User: The target is the HigA family addiction module antidote protein from Enterobacterales.

Target sequence: MSTEKSEPTTVGEMLNEEFLIPLNISPNELAALMGTSHERIRLIIENGQRLTPEEAMLFSEIFSTDVLFWTRLQKIHDAWASK

Starting antibody Fv, numbered sequentially along each chain: VH: QVQLVESGGGVVQPGRSLRLSCAASGFTFSDYNMHWVRQAPGKGLEWVALILHDGSRKYYADSVKGRFTISRDNSKNTVYLQVNTLRAEDTALYYCARDSKIGLLSLFGSLDYWGQGTLVTVSS VL: QSVLTQPPSVSAAPGQMVTISCSGSSSNIGAFHVSWYQHLPGTAPKLLIYDNNKRPSGIPDRFSGSKSGTSVTLGITGLQTGDEADYYCGTVDLSRRAGVFGGGTKLTVL

Co-folded model of the target and the binder:
Amino acid sequence: MSTEKSEPTTVGEMLNEEFLIPLNISPNELAALMGTSHERIRLIIENGQRLTPEEAMLFSEIFSTDVLFWTRLQKIHDAWASK
Amino acid sequence: QVQLVESGGGVVQPGRSLRLSCAASGFTFSDYNMHWVRQAPGKGLEWVALILHDGSRKYYADSVKGRFTISRDNSKNTVYLQVNTLRAEDTALYYCARDSKIGLLSLFGSLDYWGQGTLVTVSS
Amino acid sequence: QSVLTQPPSVSAAPGQMVTISCSGSSSNIGAFHVSWYQHLPGTAPKLLIYDNNKRPSGIPDRFSGSKSGTSVTLGITGLQTGDEADYYCGTVDLSRRAGVFGGGTKLTVL
């Protein structure tokens, strides 16, 4: 019988810790690339807000990831959070 | 027709330097990120460096970080690789390659056009 | 060796089919689009597949790519003697903050 899994990585954690910091990209620079506000990026990182489909596509273009990478990560966290 | 022509390779002693050049034509050079990739004799491809289209950011393989410098002059349609403090393991054919992604902070698109390479041989 | 693992060689007869695997991790193939390159001796490398499974203009549909988890596969059908080359997978490795290539696979057409 498996126990309850720990909280999966949020999109904001993945974005900040595995992409922005290692690549030396500020949240403000990312906001400019996306045509969005710095506050929107902060809400994703700090408050764990979900990406829109357009934002997931922009992340995939900016970071050369599969678009499913971001949407799958979000779906996994959503499933955990709904418990 | 996209064309990339590398030059500046040669035979040098360890610890010396070379400046490699890559002349680009047939596309709007200032829109594209550019890469250097090398291949040592009998070995596979090794990514070396990336410079963004506007020169604002540069990224290097750990094996060359601190010794190599990538740069570009968009007025001359040319990307450069300054290769300093050369070691025997830097012996390779050095390719210039164009990133397929235009003007984004995409760090590594696909490399859709390559030059024929310029040979650097480091020997004592 | 390379963080992306390819078999060192594969072989098949003309007209047959071959696959070339490339295995990585969640920090590279699991996150990023993968490309495949053909390198014929004495020439520049040539892009065969981009974005995991797409062909540039001029690449025949007997070349195909696929991704599953942290692995990608290049498929070549209808083998021709002109397909003898080295084949490389390439992508980003985020932990290295770098582009990476597989070690290469030499295809021999017997």
């Amino acid at each position: 019988m498996s126990t309850e899994k720990s909280e999966p990585t949020t999109v904001g954690e993945m974005l900040n810790e595995e992409f922005l910091i290692p690549l030396n990209i500020s949240p403000n620079e990312l906001a400019a690339l996306m045509g969005t506000s710095h506050e929107r990026i902060r809400l994703i990182i700090e408050n764990g807000q979900r990406l829109t489909p357009e934002e997931a596509m922009l992340f995939s273009e900016i970071f050369s990831t599969d678009v499913l990478f971001w949407t799958r990560l979000q779906k996994i966290h959503d499933a955990w959070a709904s418990k | 027709q996209v064309q990339l022509v590398e030059s500046g390779g040669g035979v040098v002693q360890p610890g010396r330097s070379l400046r490699l050049s890559c002349a680009a034509s047939g596309f709007t050079f200032s829109d594209y990120n550019m890469h250097w990739v090398r291949q040592a004799p009998g070995k596979g491809l090794e990514w070396v460096a990336l410079i963004l289209h506007d020169g604002s950011r540069k990224y290097y393989a750990d094996s060359v970080k601190g010794r190599f410098t990538i740069s570009r002059d968009n007025s001359k349609n040319t990307v450069y690789l300054q290769v300093n403090t050369l070691r025997a393991e830097d012996t390779a054919l050095y390719y210039c390659a164009r990133d397929s992604k235009i003007g984004l902070l995409s760090l590594f698109g696909s490399l859709d056009y390559w030059g024929q390479g310029t040979l650097v041989t480091v020997s004592s | 060796q390379s963080v992306l693992t390819q078999p060192p060689s594969v072989s098949a007869a003309p007209g047959q089919m071959v696959t070339i695997s490339c295995s990585g991790s969640s920090s590279n193939i699991g996150a990023f689009h993968v490309s495949w390159y053909q390198h014929l001796p004495g020439t520049a490398p040539k892009l065969l597949i981009y974005d995991n499974n797409k062909r540039p203009s001029g690449i025949p549909d007997r070349f195909s790519g696929s991704k599953s988890g942290t692995s990608v596969t290049l498929g070549i059908t209808g083998l021709q003697t002109g397909d003898e080359a080295d084949y490389y997978c390439g992508t980003v490795d985020l932990s290295r903050r770098a582009g990476v290539f597989g070690g290469g696979t030499k295809l021999t057409v017997l």

Model: All structures and binding outcomes here are computed predictions rather than measurements.

User: What does VH S106→A/F108→Y do?

Model: The variant scores level with the starting design, which remains the parent sequence. In CDR-H3, alanine gives up the serine's hydrogen bond to target S64, so that bond appears dispensable. VH 108 also bonds to S64, but through its backbone, which tyrosine preserves.

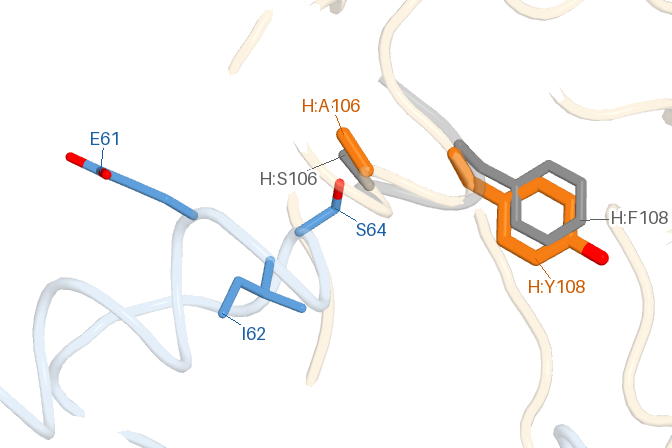
VH S106→A/F108→Y beside target E61, I62 and S64, with old side chains gray, new ones orange and target residues blue. Throughout, dashed lines are the polar contacts of just the one model drawn; some don't hold up in repeat predictions, and the text doesn't count them.

User: And VL H33→R?

Model: This is predicted to boost binding greatly, and it becomes the parent sequence. The CDR-L1 histidine makes a backbone hydrogen bond with target S64. Arginine keeps it and adds a salt bridge to E61, hydrogen bonds to S60 and to the backbones of S60 and T65, and packing against S64 and T65. Its long reach and positively charged tip, rich in hydrogen bond donors, probably suit this cluster of oxygens. VH K101 also gains a salt bridge to target E61, while VH S106 loses its bond to S64.

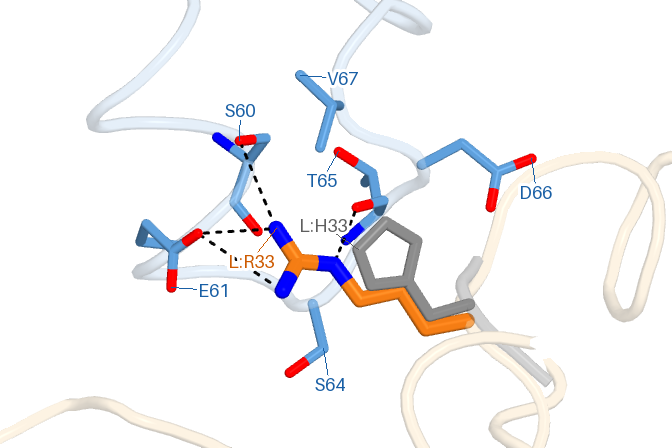
VL H33→R with target S60, E61, S64 and T65.

User: What happens with VH R57→P?

Model: It is expected to reduce affinity. The CDR-H2 arginine donates a hydrogen bond to the backbone of target N24, lies against I25 and forms a salt bridge with E29. Proline has neither donor nor charge and keeps no stable contact. New CDR-H3 contacts with target I25 and I62 apparently cannot compensate.

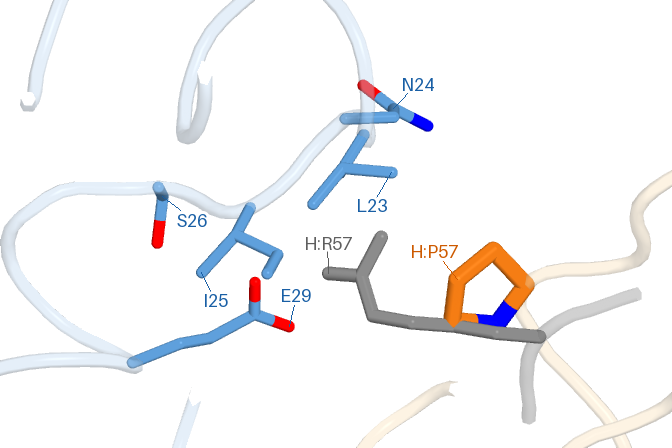
VH R57→P with target N24, I25 and E29.

User: How about VH L107→R?

Model: The variant scores below the parent sequence. This CDR-H3 leucine rests on target L23, whereas arginine lies against I25. VH R57 loses its own packing on target I25, and VH Y59 its packing on L23. A long, charged side chain seems to unsettle this hydrophobic patch.

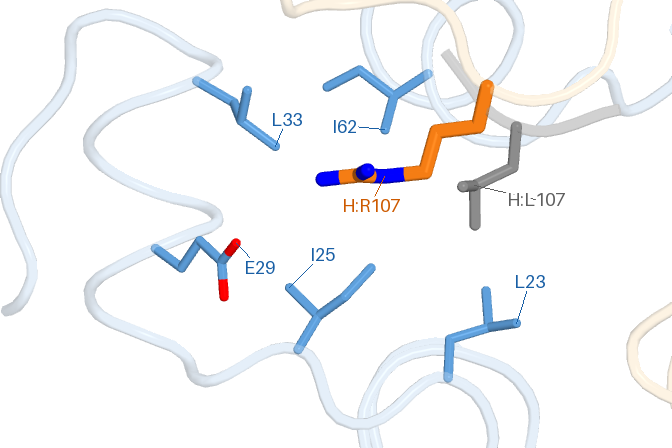
VH L107→R with target L23, I25 and E29.

User: What if the mutation is VH R57→D?

Model: That is predicted to bind far worse. Aspartate only grazes target L23 and N24, and the arginine's hydrogen bond, packing and salt bridge all disappear. Placing a negative charge near target E29 may explain why the penalty is so large.

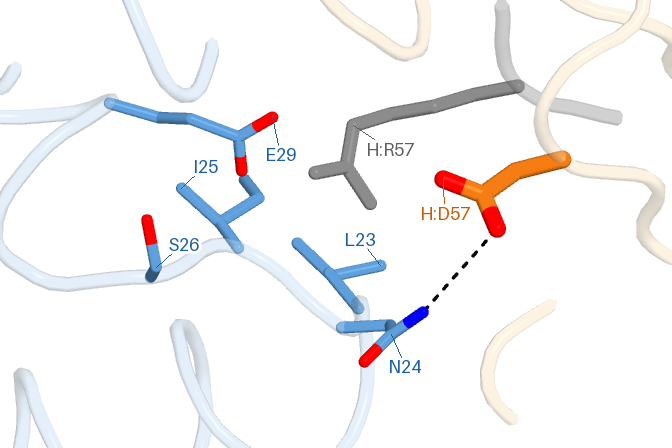
VH R57→D with target L23, N24 and E29.

User: How does VL R33→Q compare?

Model: It is inferior by the score. Glutamine retains the packing and the hydrogen bonds to the backbones of target S64 and T65, but loses the bonds to S60 and the salt bridge to E61. VH K101 loses its bridge to target E61 too. A shorter, neutral side chain seems to satisfy only part of the site.

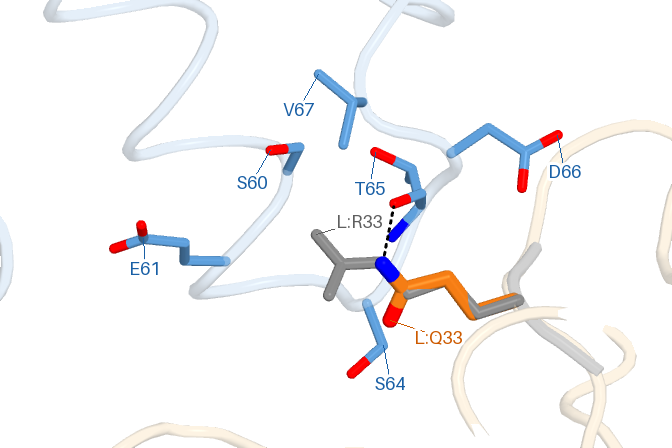
VL R33→Q with target S60, E61, S64 and T65.

User: What about VH L104→F?

Model: Predicted binding is essentially unchanged, so the leucine stays. It contacts target L33 from CDR-H3, and phenylalanine reaches both L33 and I25. However, neighboring VH L105 loses its contact with target L33, so the larger ring may simply redistribute the packing.

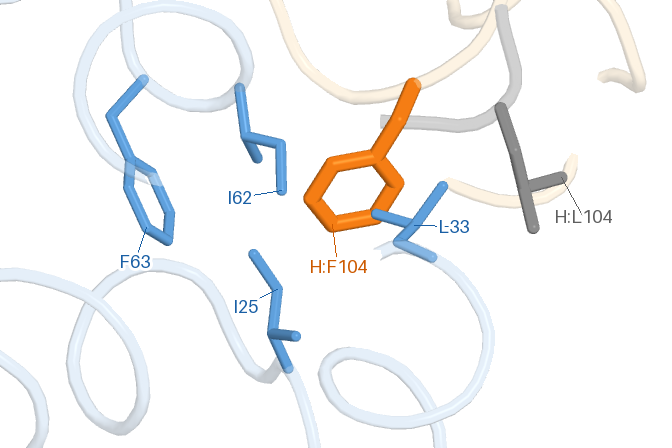
VH L104→F with target I25 and L33.

User: And VH R57→S/VL R33→E together?

Model: The pair scores far below the parent sequence. No reliable bound arrangement emerges, so there are no new contacts to interpret. Both arginines and their salt bridges are gone, and glutamate would plausibly repel target E61, but the loss cannot be divided between the mutations.

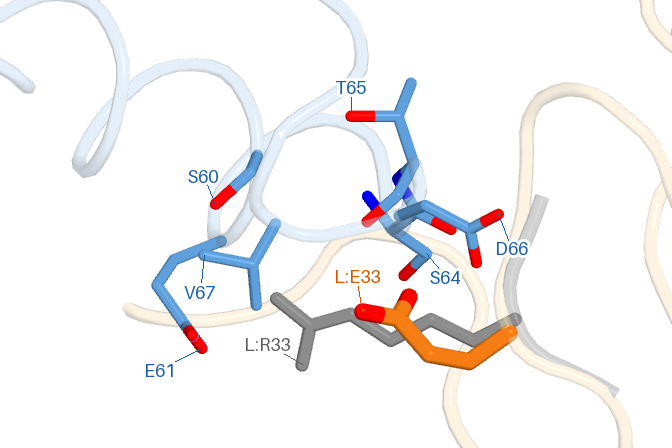
VL R33→E, laid onto the parent sequence's pose, with target S60, E61, S64 and T65.

User: What does VL F32→N do?

Model: It is predicted to diminish binding. The CDR-L1 phenylalanine sits against target F19 and T65, while the small, polar asparagine only brushes that surface. VL R33 also loses its bond to the backbone of target S60, and VL L94 its contact with E18. The ring probably both covers hydrophobic surface and steadies its neighbors.

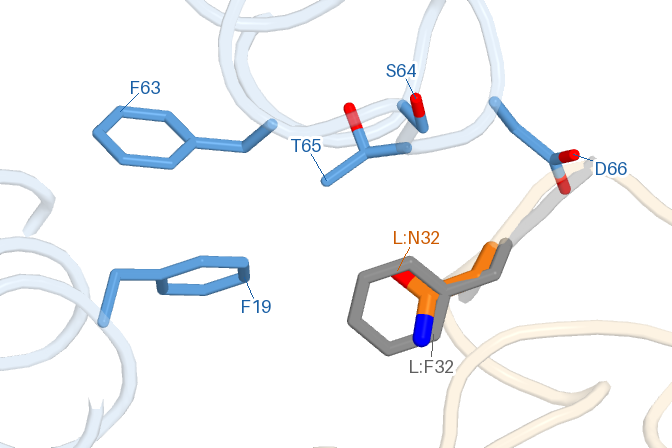
VL F32→N with target F19, F63 and T65.

User: How does VL L94→I fare?

Model: This is expected to enhance affinity, and it joins VL H33→R in the parent sequence. In CDR-L3, leucine packs against target E18 and F19, whereas isoleucine contacts F19 and L23. Branching closer to the backbone seems to trade a charged neighbor for a hydrophobic one, a more natural match for this side chain.

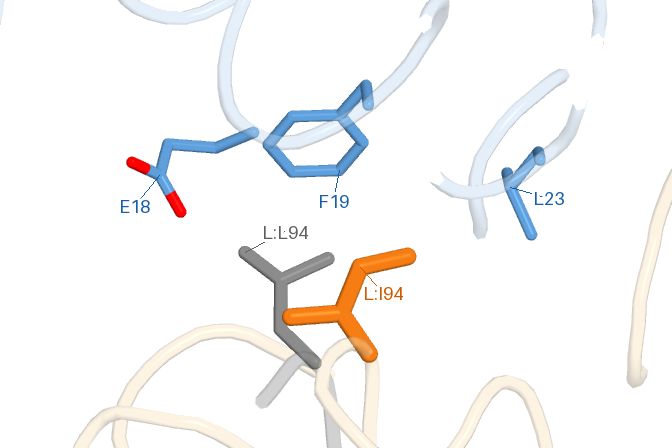
VL L94→I with target E18, F19 and L23.

User: What about VH S106→G?

Model: It scores about the same as the parent sequence and is not kept. Serine by now only skims target E61 and I62, and glycine skims I62, so there is little contact to lose.

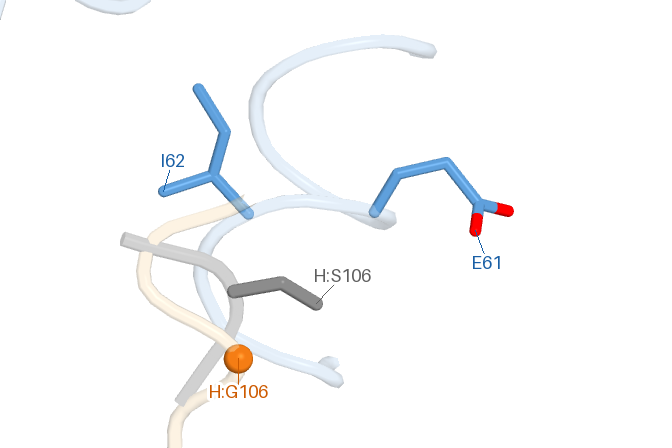
VH S106→G with target E61 and I62.

User: And VL R33→K?

Model: Lysine is predicted to bind worse. It keeps the backbone bond with target S64 and the packing on S64 and T65, but loses the E61 salt bridge and the hydrogen bonds to S60 and T65. Positive charge alone appears insufficient, probably because arginine's broad guanidinium group can reach several acceptors at once.

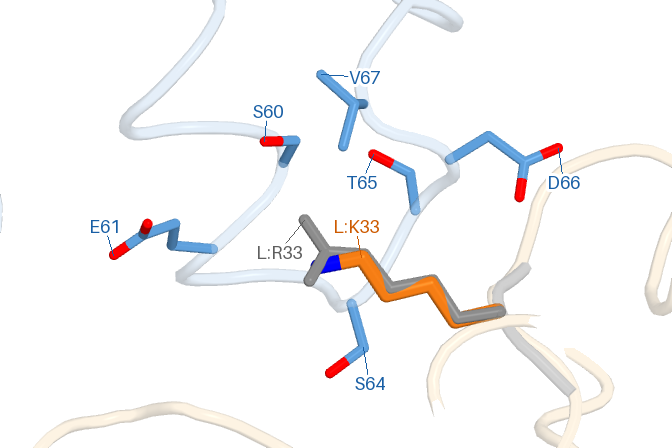
VL R33→K with target S60, E61, S64 and T65.

User: What happens with VH R57→M/VL R33→N?

Model: This combination is far inferior by the score. Methionine lies against target I25 and E29 but offers no salt bridge or hydrogen bond to N24. Asparagine retains only the backbone bond with target S64. Extra packing from VH F108 and VL I94 does not appear to offset the lost polar contacts, though neither mutation's share is isolated.

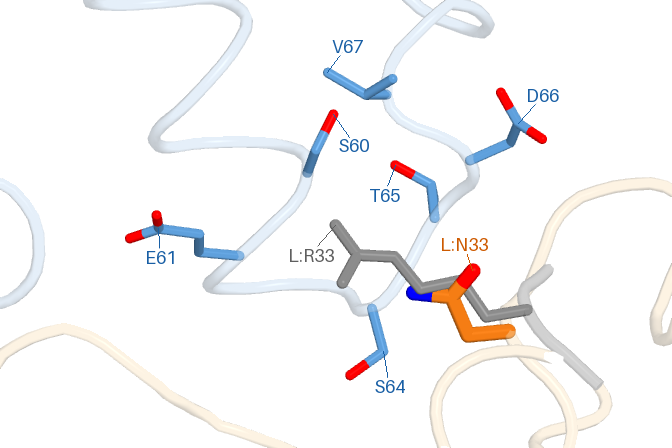
VL R33→N with target S60, E61, S64 and T65.

User: How does VH L104→F do now that VL I94 is present?

Model: Again the score hardly moves, and the parent sequence stands. Leucine contacts target L33, but this time phenylalanine has no persistent contact at all. That suggests the packing here contributes little.

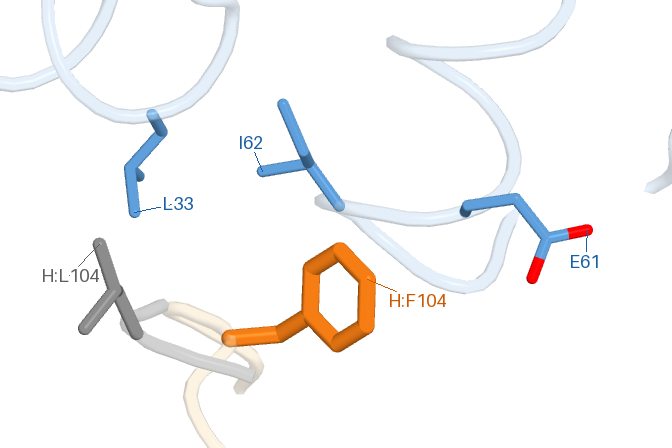
VH L104→F with target L33, E61 and I62.

User: What about VH R57→K/S106→G?

Model: The variant is superior by the score, and both mutations enter the parent sequence. Lysine reproduces the arginine's hydrogen bond to target N24, packing on I25 and salt bridge with E29. Glycine, like serine, only grazes target E61 and I62. Since glycine alone made no difference, the gain may come from lysine or from the pairing, but the contacts do not explain it.

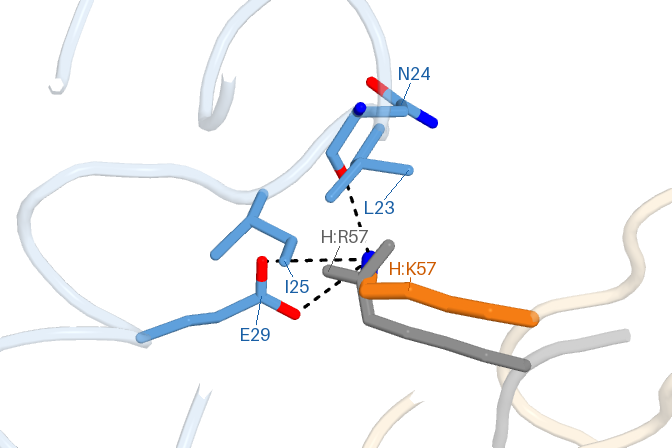
VH R57→K with target N24, I25 and E29.

User: And VL A31→I/R33→Y?

Model: Together they are expected to reduce affinity. Isoleucine keeps the alanine's backbone bond with target D66 and its contact with F69, and adds packing on T65. Tyrosine keeps the backbone bond with target S64 and lies across S64, T65 and D66, but loses the E61 salt bridge and the hydrogen bonds to S60 and T65. Losing arginine is the likely cause, given the other substitutions there, although isoleucine's own effect is unknown.

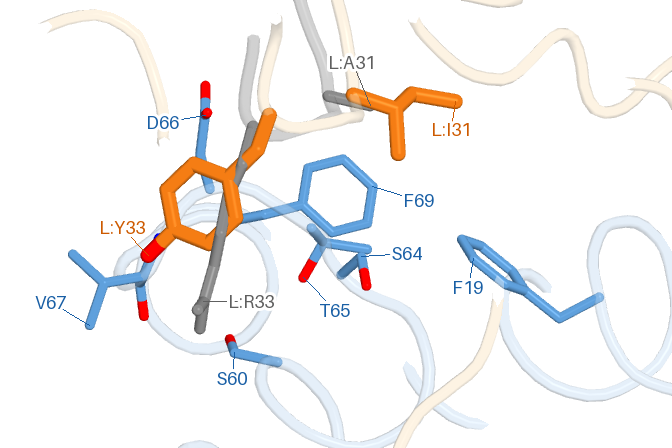
VL A31→I/R33→Y with target S60, S64, T65, D66 and F69.

User: Which design comes out best, and what does this target want from a binder?

Model: The best carries VH R57→K/S106→G and VL H33→R/L94→I. It is predicted to bind far better than the starting design, with a confidently modelled interface.

Final sequence: VH: QVQLVESGGGVVQPGRSLRLSCAASGFTFSDYNMHWVRQAPGKGLEWVALILHDGSKKYYADSVKGRFTISRDNSKNTVYLQVNTLRAEDTALYYCARDSKIGLLGLFGSLDYWGQGTLVTVSS VL: QSVLTQPPSVSAAPGQMVTISCSGSSSNIGAFRVSWYQHLPGTAPKLLIYDNNKRPSGIPDRFSGSKSGTSVTLGITGLQTGDEADYYCGTVDISRRAGVFGGGTKLTVL

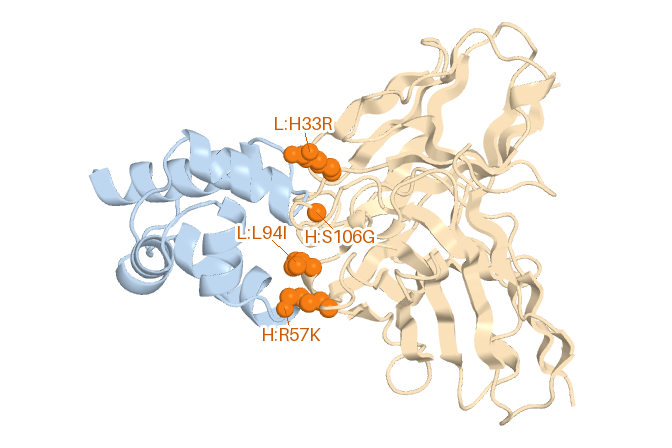
The final complex, with the target pale blue, the binder pale orange and side chains that differ from the start as orange spheres.

The predictions favor long, positively charged side chains at two sites. VL 33 calls specifically for arginine, which engages target S60, E61, S64 and T65. VH 57 takes lysine or arginine, spanning target N24, I25 and E29.

They also favor hydrophobic side chains around target F19 and L23, namely phenylalanine at VL 32, isoleucine at VL 94 and leucine rather than arginine at VH 107. Further contacts come from VH Y59 to target L23, VH K101 to E61, VL A31 to D66 and F69, VL N52 and K67 to D66, and VL R97 to P22, though none is tested by a single mutation. VH 104, 106 and 108 tolerate the modest changes tried.

The changes to avoid, by these predictions, are neutral or acidic residues at VH 57, any of the tested replacements for VL R33, even lysine, and small polar or charged side chains in place of VL F32 and VH L107.